The starting design was a nanobody (VHH) modelled against a bacterial DUF433 domain-containing protein, on which it sat with all three CDR loops and part of its framework. Effects on binding were predictions drawn from computer-built complexes, and neither structures nor outcomes were measured.

Target sequence: MERTKVKQRHPLIVKRRDICGGRPTIAGTRIKVSQIVLEYEHLGWTPDEIVRAHPHLTLSQIHAALAYYYDHPEEINEEMRESEELVESLKGEYAKRPTAEAV

Starting nanobody sequence: EVQLVESGGGLVQAGGSLRLSCAASGFNVSISATTWYRQAPGKEREWVAAIYVGGVTDYADSVKGRFTISRDNSKNTVYLQMNSLKPEDTAVYYCNVIIPGRGRGALEYWGQGTQVTVSS

Computed backbone of the complex, before any changes:
Amino acid sequence: MERTKVKQRHPLIVKRRDICGGRPTIAGTRIKVSQIVLEYEHLGWTPDEIVRAHPHLTLSQIHAALAYYYDHPEEINEEMRESEELVESLKGEYAKRPTAEAV
Amino acid sequence: EVQLVESGGGLVQAGGSLRLSCAASGFNVSISATTWYRQAPGKEREWVAAIYVGGVTDYADSVKGRFTISRDNSKNTVYLQMNSLKPEDTAVYYCNVIIPGRGRGALEYWGQGTQVTVSS
């Protein structure tokens, strides 16, 4: 490999064979980039809300996962296809709930 | 309306087991991030375990190998199986859920808590 000064574009995202089948994950965790993207893009959660669901992660790590996704959308979208179908089905059931008054 | 009903707490000898339940109504637990927290007297609330949309689980180091979080979609309930209990596990355990809001954003709900007491 070359020894030139190449900036690491995604230093907080790793692919390790023994973690999640080698899928992109947040370094030092078993949390996949696709999990964060599911929550952000498909569940509509903000980064602050995602951190509340993942209390051992930082906003920096959440944004790193999203940055990786926007550089590799086809890779992550293919990985998520089954999960995306599940989420859309569940959101359909959720949308049929009796409407409470707006917050 | 969203409700969370926790149960399964109690008094148990060290080395024993308990299973906590977080029974949900008003939403499908499969679309939630469900987290167990605990708070012992005089300590800050501590994250214990979570189960995410898609079924991925995560655990605090202090409970790995002893506690198991699971979800039963047919009963709309999330469980925390606690084995090899220690006196330091004594706390009020709280169920927390985060679900999608209407439009963008999320809604967060807490249960009232259930006491777990582990005697030596």

Residues were numbered sequentially along each chain, not by an antibody scheme. CDR1 lay against the target helix bearing Leu90, Glu93 and Tyr94. CDR2 reached target Gln35, Leu43 and His54, and framework Trp47 rested on target Pro55 and His56. CDR3 spanned the target from Tyr94 across Gly44 and Trp45 to Glu49 and Arg52. Each design was built on the best so far, called the reference, and compared with it.

Y52Q replaced a CDR2 tyrosine that had packed and hydrogen-bonded with target His54. The design outperformed the starting nanobody in silico and became the reference. Gln52 stayed against His54 and bonded to the backbone of target Ala53, which a slim, flexible amide may have reached more easily than a ring could. The pose also shifted, so the benefit need not have been local: binder Ile31, for example, left target Leu90 and met Arg97.

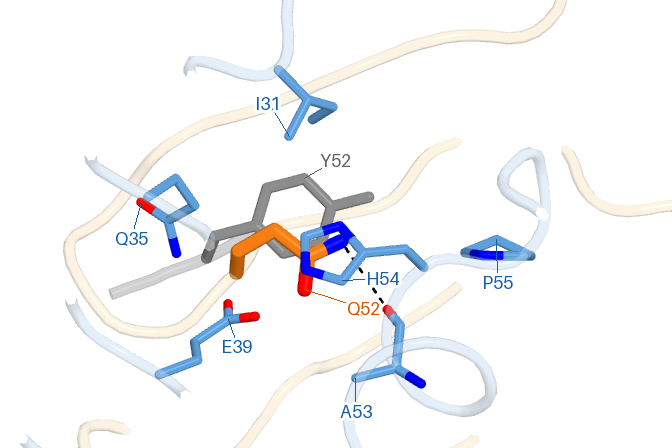
Y52Q with target Ala53, His54 and Pro55; in the close-ups, old side chains are gray, new ones orange and target residues blue. Here and below, any dashes link polar atoms that lie close in one sampled model; some don't hold up in repeat predictions, and the text doesn't count them.

P100A altered a CDR3 proline that now lay against target Trp45, Glu49 and Tyr94, its backbone hydrogen-bonded to Tyr94 and Arg97. Predicted binding was essentially unchanged, and the reference stayed. The nanobody shifted again, placing Ala100 against target Leu43 and Lys91. Binder Ala33 and Ile98 gained packing on target Trp45 while Asn28 lost its bond to target Glu93, and these changes may have cancelled out.

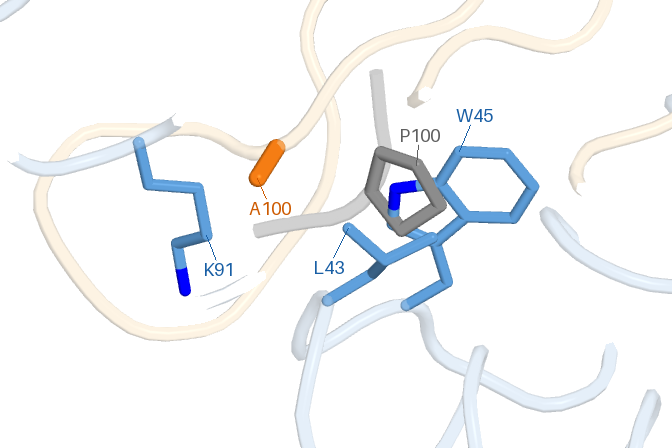
P100A with target Leu43, Trp45 and Lys91, the old binder superposed on the new pose.

P100N put a polar amide in place of the same proline, beside target Trp45, Glu49 and Tyr94. It was predicted to weaken binding and was dropped. Asn100 kept that packing and added side-chain hydrogen bonds to target Glu49, Tyr94 and Arg97, although binder Arg102 lost contact with Tyr94. The new bonds possibly failed to repay the cost of confining a polar group in a tight space.

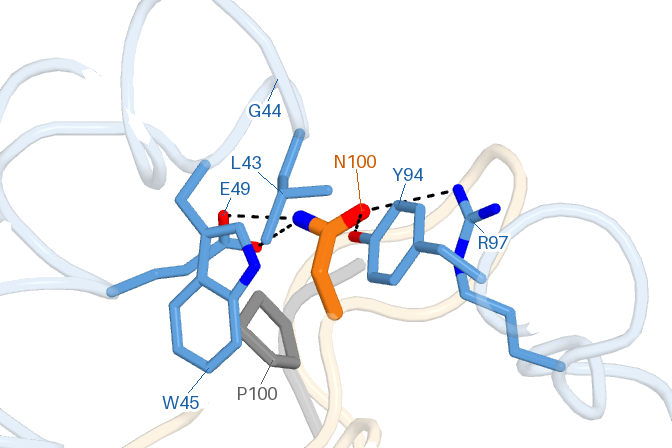
P100N with target Trp45, Glu49, Tyr94 and Arg97.

D58K reversed the charge of a CDR2 aspartate that had touched and hydrogen-bonded to target His56. This design underperformed the reference by a wide margin in silico. No reliable complex emerged, so the lysine's contacts were unknown. Losing an acidic partner for the histidine was a plausible cause.

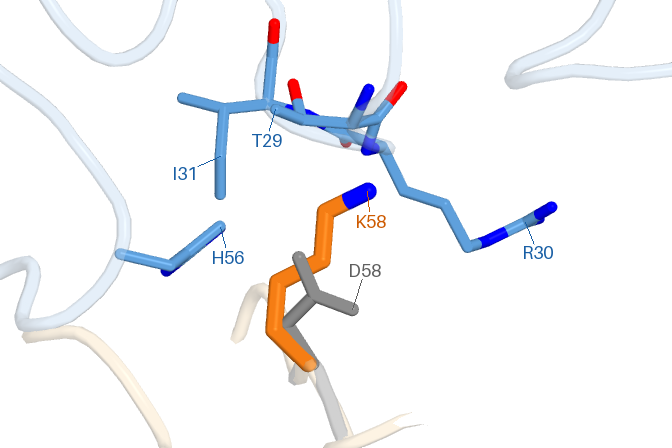
D58K superposed on the earlier pose, with target Arg30, Ile31 and His56.

P100V exchanged the proline lying against target Trp45 and Tyr94 for a branched hydrophobic residue. Predicted binding weakened sharply, and the nanobody could not be placed with confidence. Valine branches close to the backbone and may have crowded the site or disfavored the loop's shape.

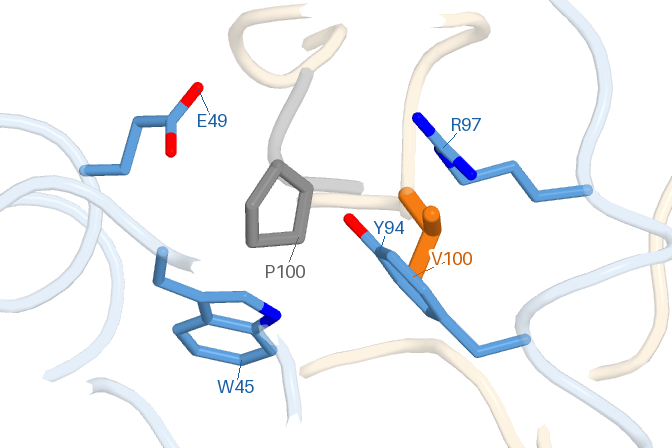
P100V superposed on the earlier pose, with target Trp45, Glu49, Tyr94 and Arg97.

N28D+P100F combined an aromatic ring at that proline with an acid in CDR1, where Asn28 had hydrogen-bonded to target Glu93. The pair greatly underperformed in silico and gave no dependable pose. Aspartate could have repelled Glu93, and phenylalanine could have been too large, but the effects were not separable.

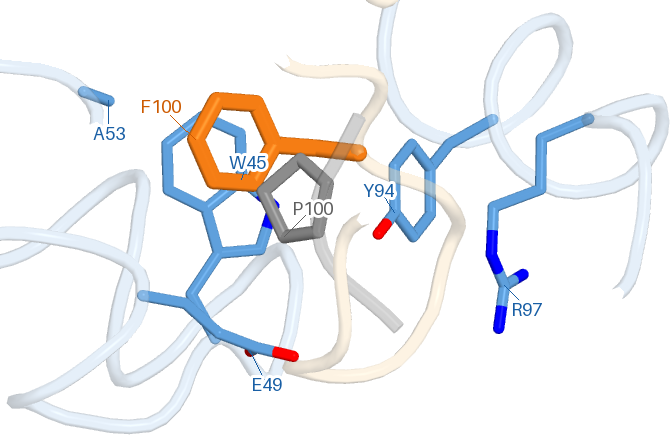
P100F superposed on the earlier pose, with target Trp45, Glu49, Tyr94 and Arg97.

P100G removed the proline ring, and with it the side chain touching target Trp45, Glu49 and Tyr94. The mutation was predicted to strengthen binding, and this design became the reference. Gly100 retained the backbone bond to Tyr94, while binder Ala33 and Ile98 gained packing on target Trp45, and Ile98 also on Arg52. Less bulk and a freer backbone probably let neighboring residues settle closer to the target.

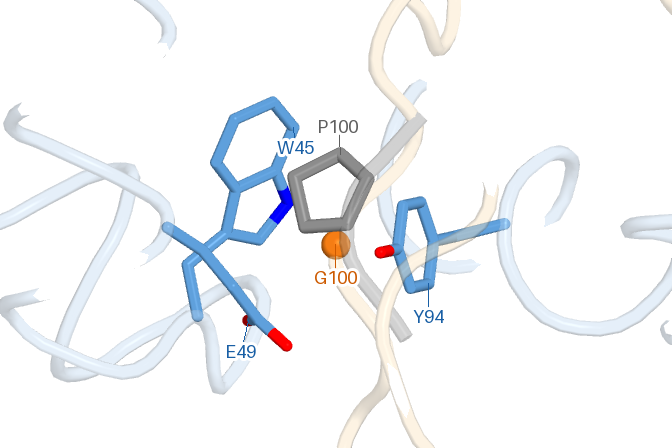
P100G with target Trp45, Glu49 and Tyr94.

N28S shortened the CDR1 residue that hydrogen-bonded to target Glu93. The design performed on a par with the reference in silico and was not adopted. Ser28 only grazed Glu93, suggesting that the original bond had contributed little.

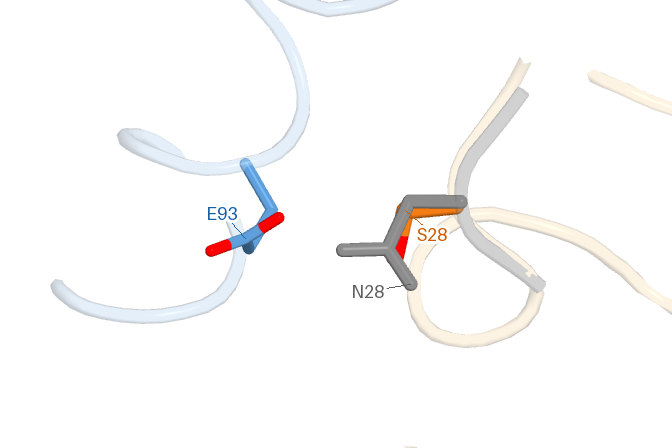
N28S with target Glu93.

G26S+I99K changed a CDR1 glycine at the fringe of target Pro98 and a CDR3 isoleucine packed against target Tyr94 and Arg97. Together they were predicted to weaken binding severely, and no credible pose was found. Lysine would have brought positive charge near Arg97 in place of a compact hydrophobic group, although an effect of serine on CDR1 could not be excluded.

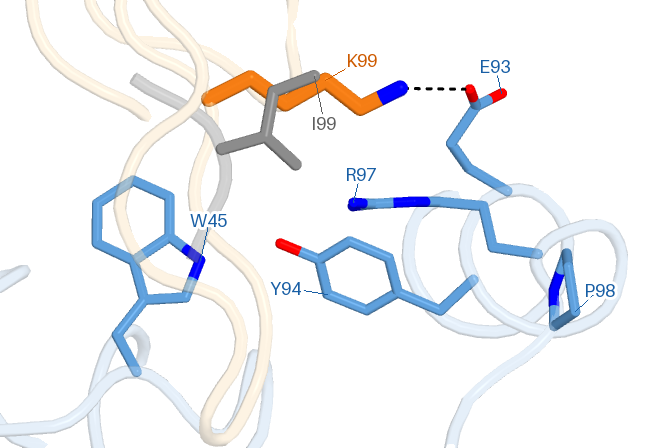
I99K with target Trp45, Tyr94, Arg97 and Pro98.

G100M+Y109N altered two CDR3 residues, the glycine whose backbone bonded to target Tyr94 and a tyrosine that just brushed target Pro98. In silico, the design fell far below the reference, and its placement was uncertain. Crowding by methionine would have fitted the other results at position 100, but the loss of Tyr109 might also have mattered.

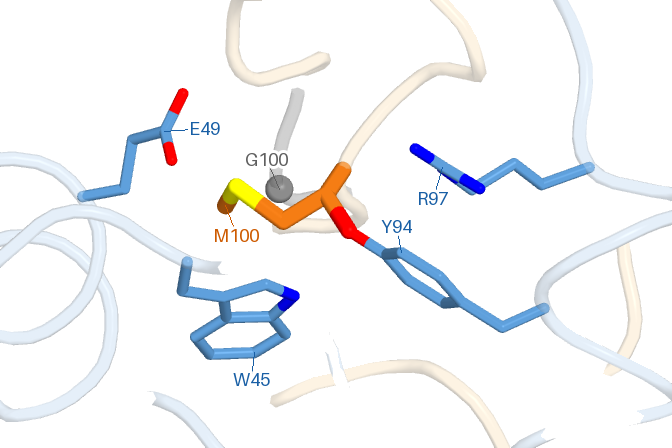
G100M superposed on the earlier pose, with target Trp45, Glu49, Tyr94 and Arg97.

R102K swapped one basic residue for another in CDR3, where the arginine had rested on target Gly44 and Tyr94. Predicted binding scarcely moved, and the reference was retained. Lys102 made the same contacts, so the guanidinium group appeared dispensable. Elsewhere, binder Arg104 no longer sat close to the like-charged target Arg97, but binder Leu107 lost its packing on that residue.

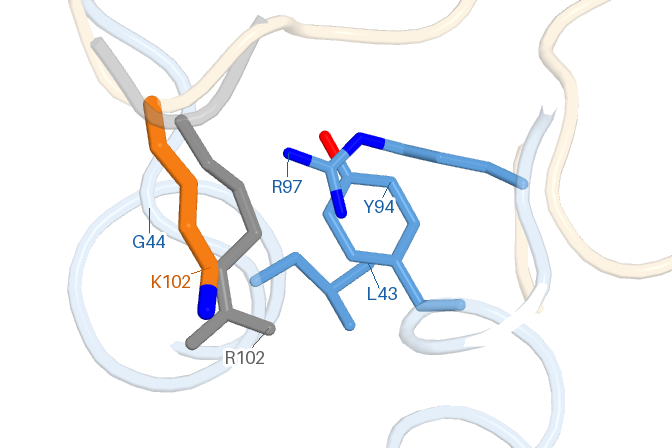
R102K with target Gly44, Tyr94 and Arg97.

I99F enlarged the CDR3 isoleucine that lay against target Tyr94 and Arg97. It markedly underperformed in silico. Phe99 left both partners and made only slight contact with target Trp45. Binder Val2 and Phe27 also came away from target Pro98, and the backbone of Gly101 lost its bond to target Glu49. The ring apparently did not fit the isoleucine's space, so hydrophobicity alone was not enough.

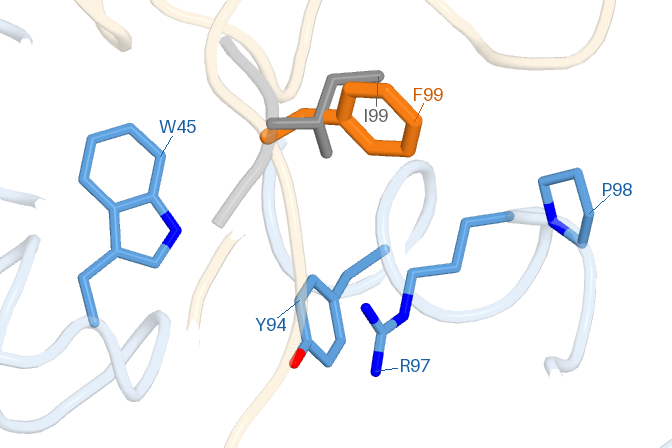
I99F with target Trp45, Tyr94, Arg97 and Pro98.

I31Y introduced an aromatic residue into CDR1, where binder Ile31 had packed against target Glu93, Tyr94 and Arg97. A large weakening of binding was predicted. Tyr31 lay further back along the helix, on target Ser89, Leu90 and Glu93. The binder also lost the Val2 and Phe27 contacts with target Pro98 and the Asn28 bond to Glu93, suggesting that the larger side chain had displaced this edge of the interface.

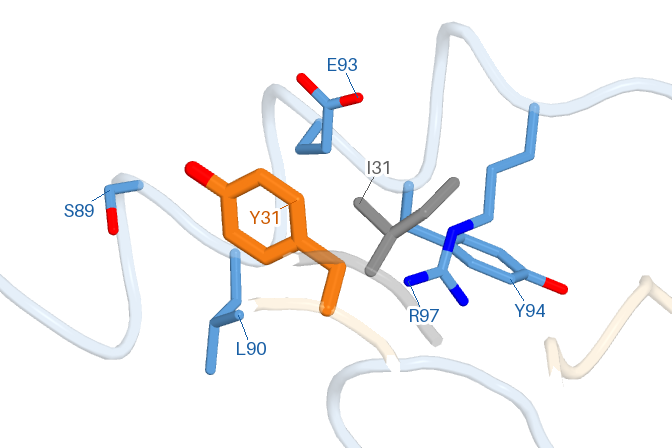
I31Y with target Ser89, Leu90, Glu93, Tyr94 and Arg97.

D58E+R102Y lengthened the CDR2 acid bonded to target His56 and replaced the CDR3 arginine resting on target Gly44 and Tyr94. The combination outperformed the reference in silico and took its place. Glu58 gave up the hydrogen bond but packed against both His56 and Ile31 of the target. Tyr102 lay on target Leu43 and Gly44, forming a main-chain hydrogen bond with the latter. The acid's longer reach or the ring's fit against this loop could have helped, but neither mutation was tested alone.

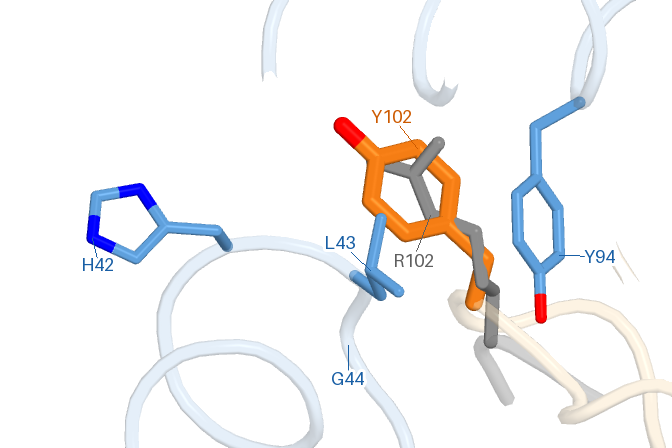
R102Y with target His42, Leu43, Gly44 and Tyr94.

E108W removed a CDR3 glutamate that had formed a salt bridge with target Arg52. Binding was predicted to strengthen, and the design became the reference. Trp108 packed against the same arginine, while the backbone of binder Gly101 gained a bond to target Tyr94 and binder Leu107 reached target Ala100. An indole can cover an arginine's aliphatic stem or attract its charge through a cation–π interaction, which may have been worth more here than the ion pair.

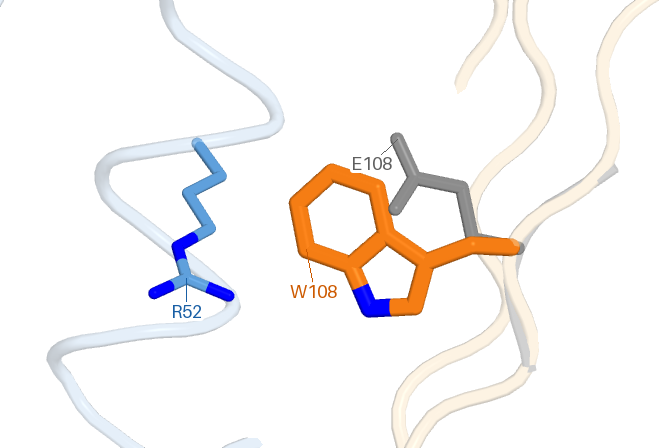
E108W with target Arg52.

G101L+Y102F changed adjacent CDR3 residues: a glycine whose backbone bonded to target Glu49 and Tyr94, and the tyrosine bonded through its main chain to target Gly44. The design underperformed heavily in silico. Leu101 touched Tyr94 but had lost those backbone bonds, and Phe102 moved onto target Leu43, Leu90, Lys91 and Tyr94, its main chain now bonding to Leu43. Binder Ile31 and Ile99 lost target Arg97. Replacing the glycine may have reshaped the loop, although the missing tyrosine hydroxyl could have contributed.

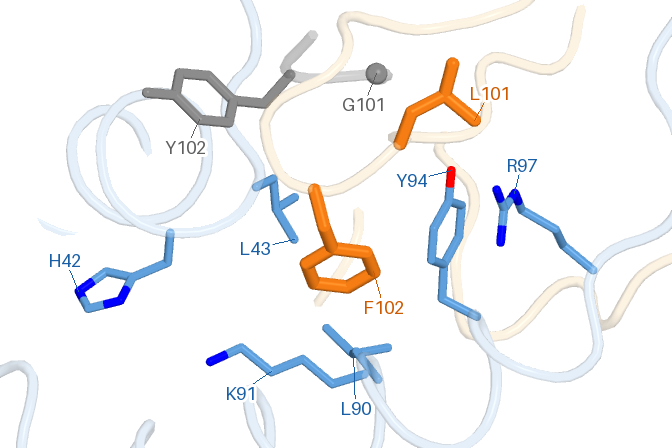
G101L+Y102F with target Leu43, Leu90, Lys91 and Tyr94, the old binder superposed on the new pose.

Q52F returned a ring to CDR2, replacing the glutamine that touched target His54 and bonded to the backbone of target Ala53. It was predicted to weaken binding substantially. Phe52 packed against both residues without a hydrogen bond, and the pose shifted, separating binder Val2 and Phe27 from target Pro98 and binder Ile31 from target Tyr94. Since tyrosine had also fared less well than glutamine, the site seemed to prefer a slender hydrogen-bond donor.

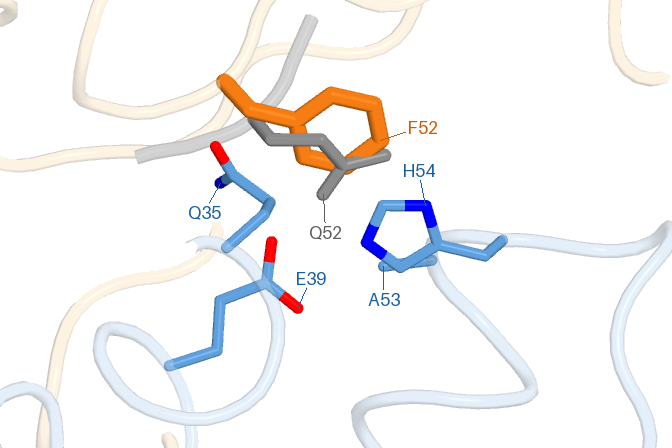
Q52F with target Gln35, Glu39, Ala53 and His54.

The best design overall carried Y52Q+D58E+P100G+R102Y+E108W. It far outperformed the starting nanobody in silico, and its interface was modelled with confidence.

Final nanobody sequence: EVQLVESGGGLVQAGGSLRLSCAASGFNVSISATTWYRQAPGKEREWVAAIQVGGVTEYADSVKGRFTISRDNSKNTVYLQMNSLKPEDTAVYYCNVIIGGYGRGALWYWGQGTQVTVSS

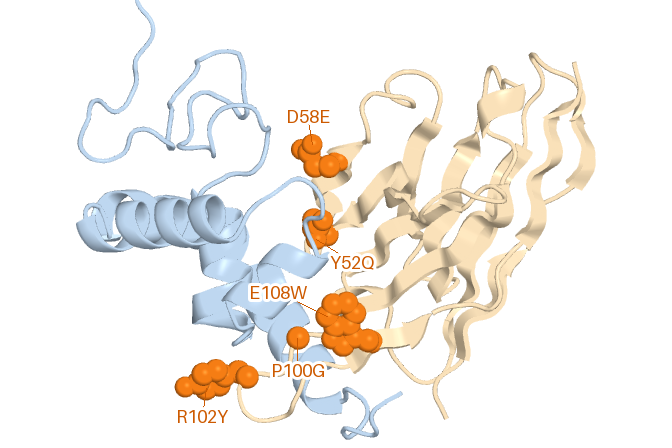
The final complex, with the target pale blue, the binder pale orange and side chains differing from the start as orange spheres.

The predictions favored a binder whose CDR3 backbone lay close to the target, with glycines at 100 and 101 hydrogen-bonding among target Glu49, Tyr94 and Arg97. Compact hydrophobic side chains surrounded this stretch: binder Ile31 and Ile99 on target Tyr94 and Arg97, and binder Ala33 and Ile98 on target Trp45. Glutamine was preferred at binder position 52, facing the target's Ala53 backbone, and tryptophan at 108, against target Arg52. An acid at 58 beside target His56 and tyrosine at 102 over target Gly44 were favored as a pair, whereas position 28 tolerated serine. The predictions argued against aromatic rings at 31, 52 and 99, lysine at 58 and anything larger than alanine or proline at 100. Less certainly, because these mutations came in pairs, they also disfavored lysine at 99 and leucine at 101.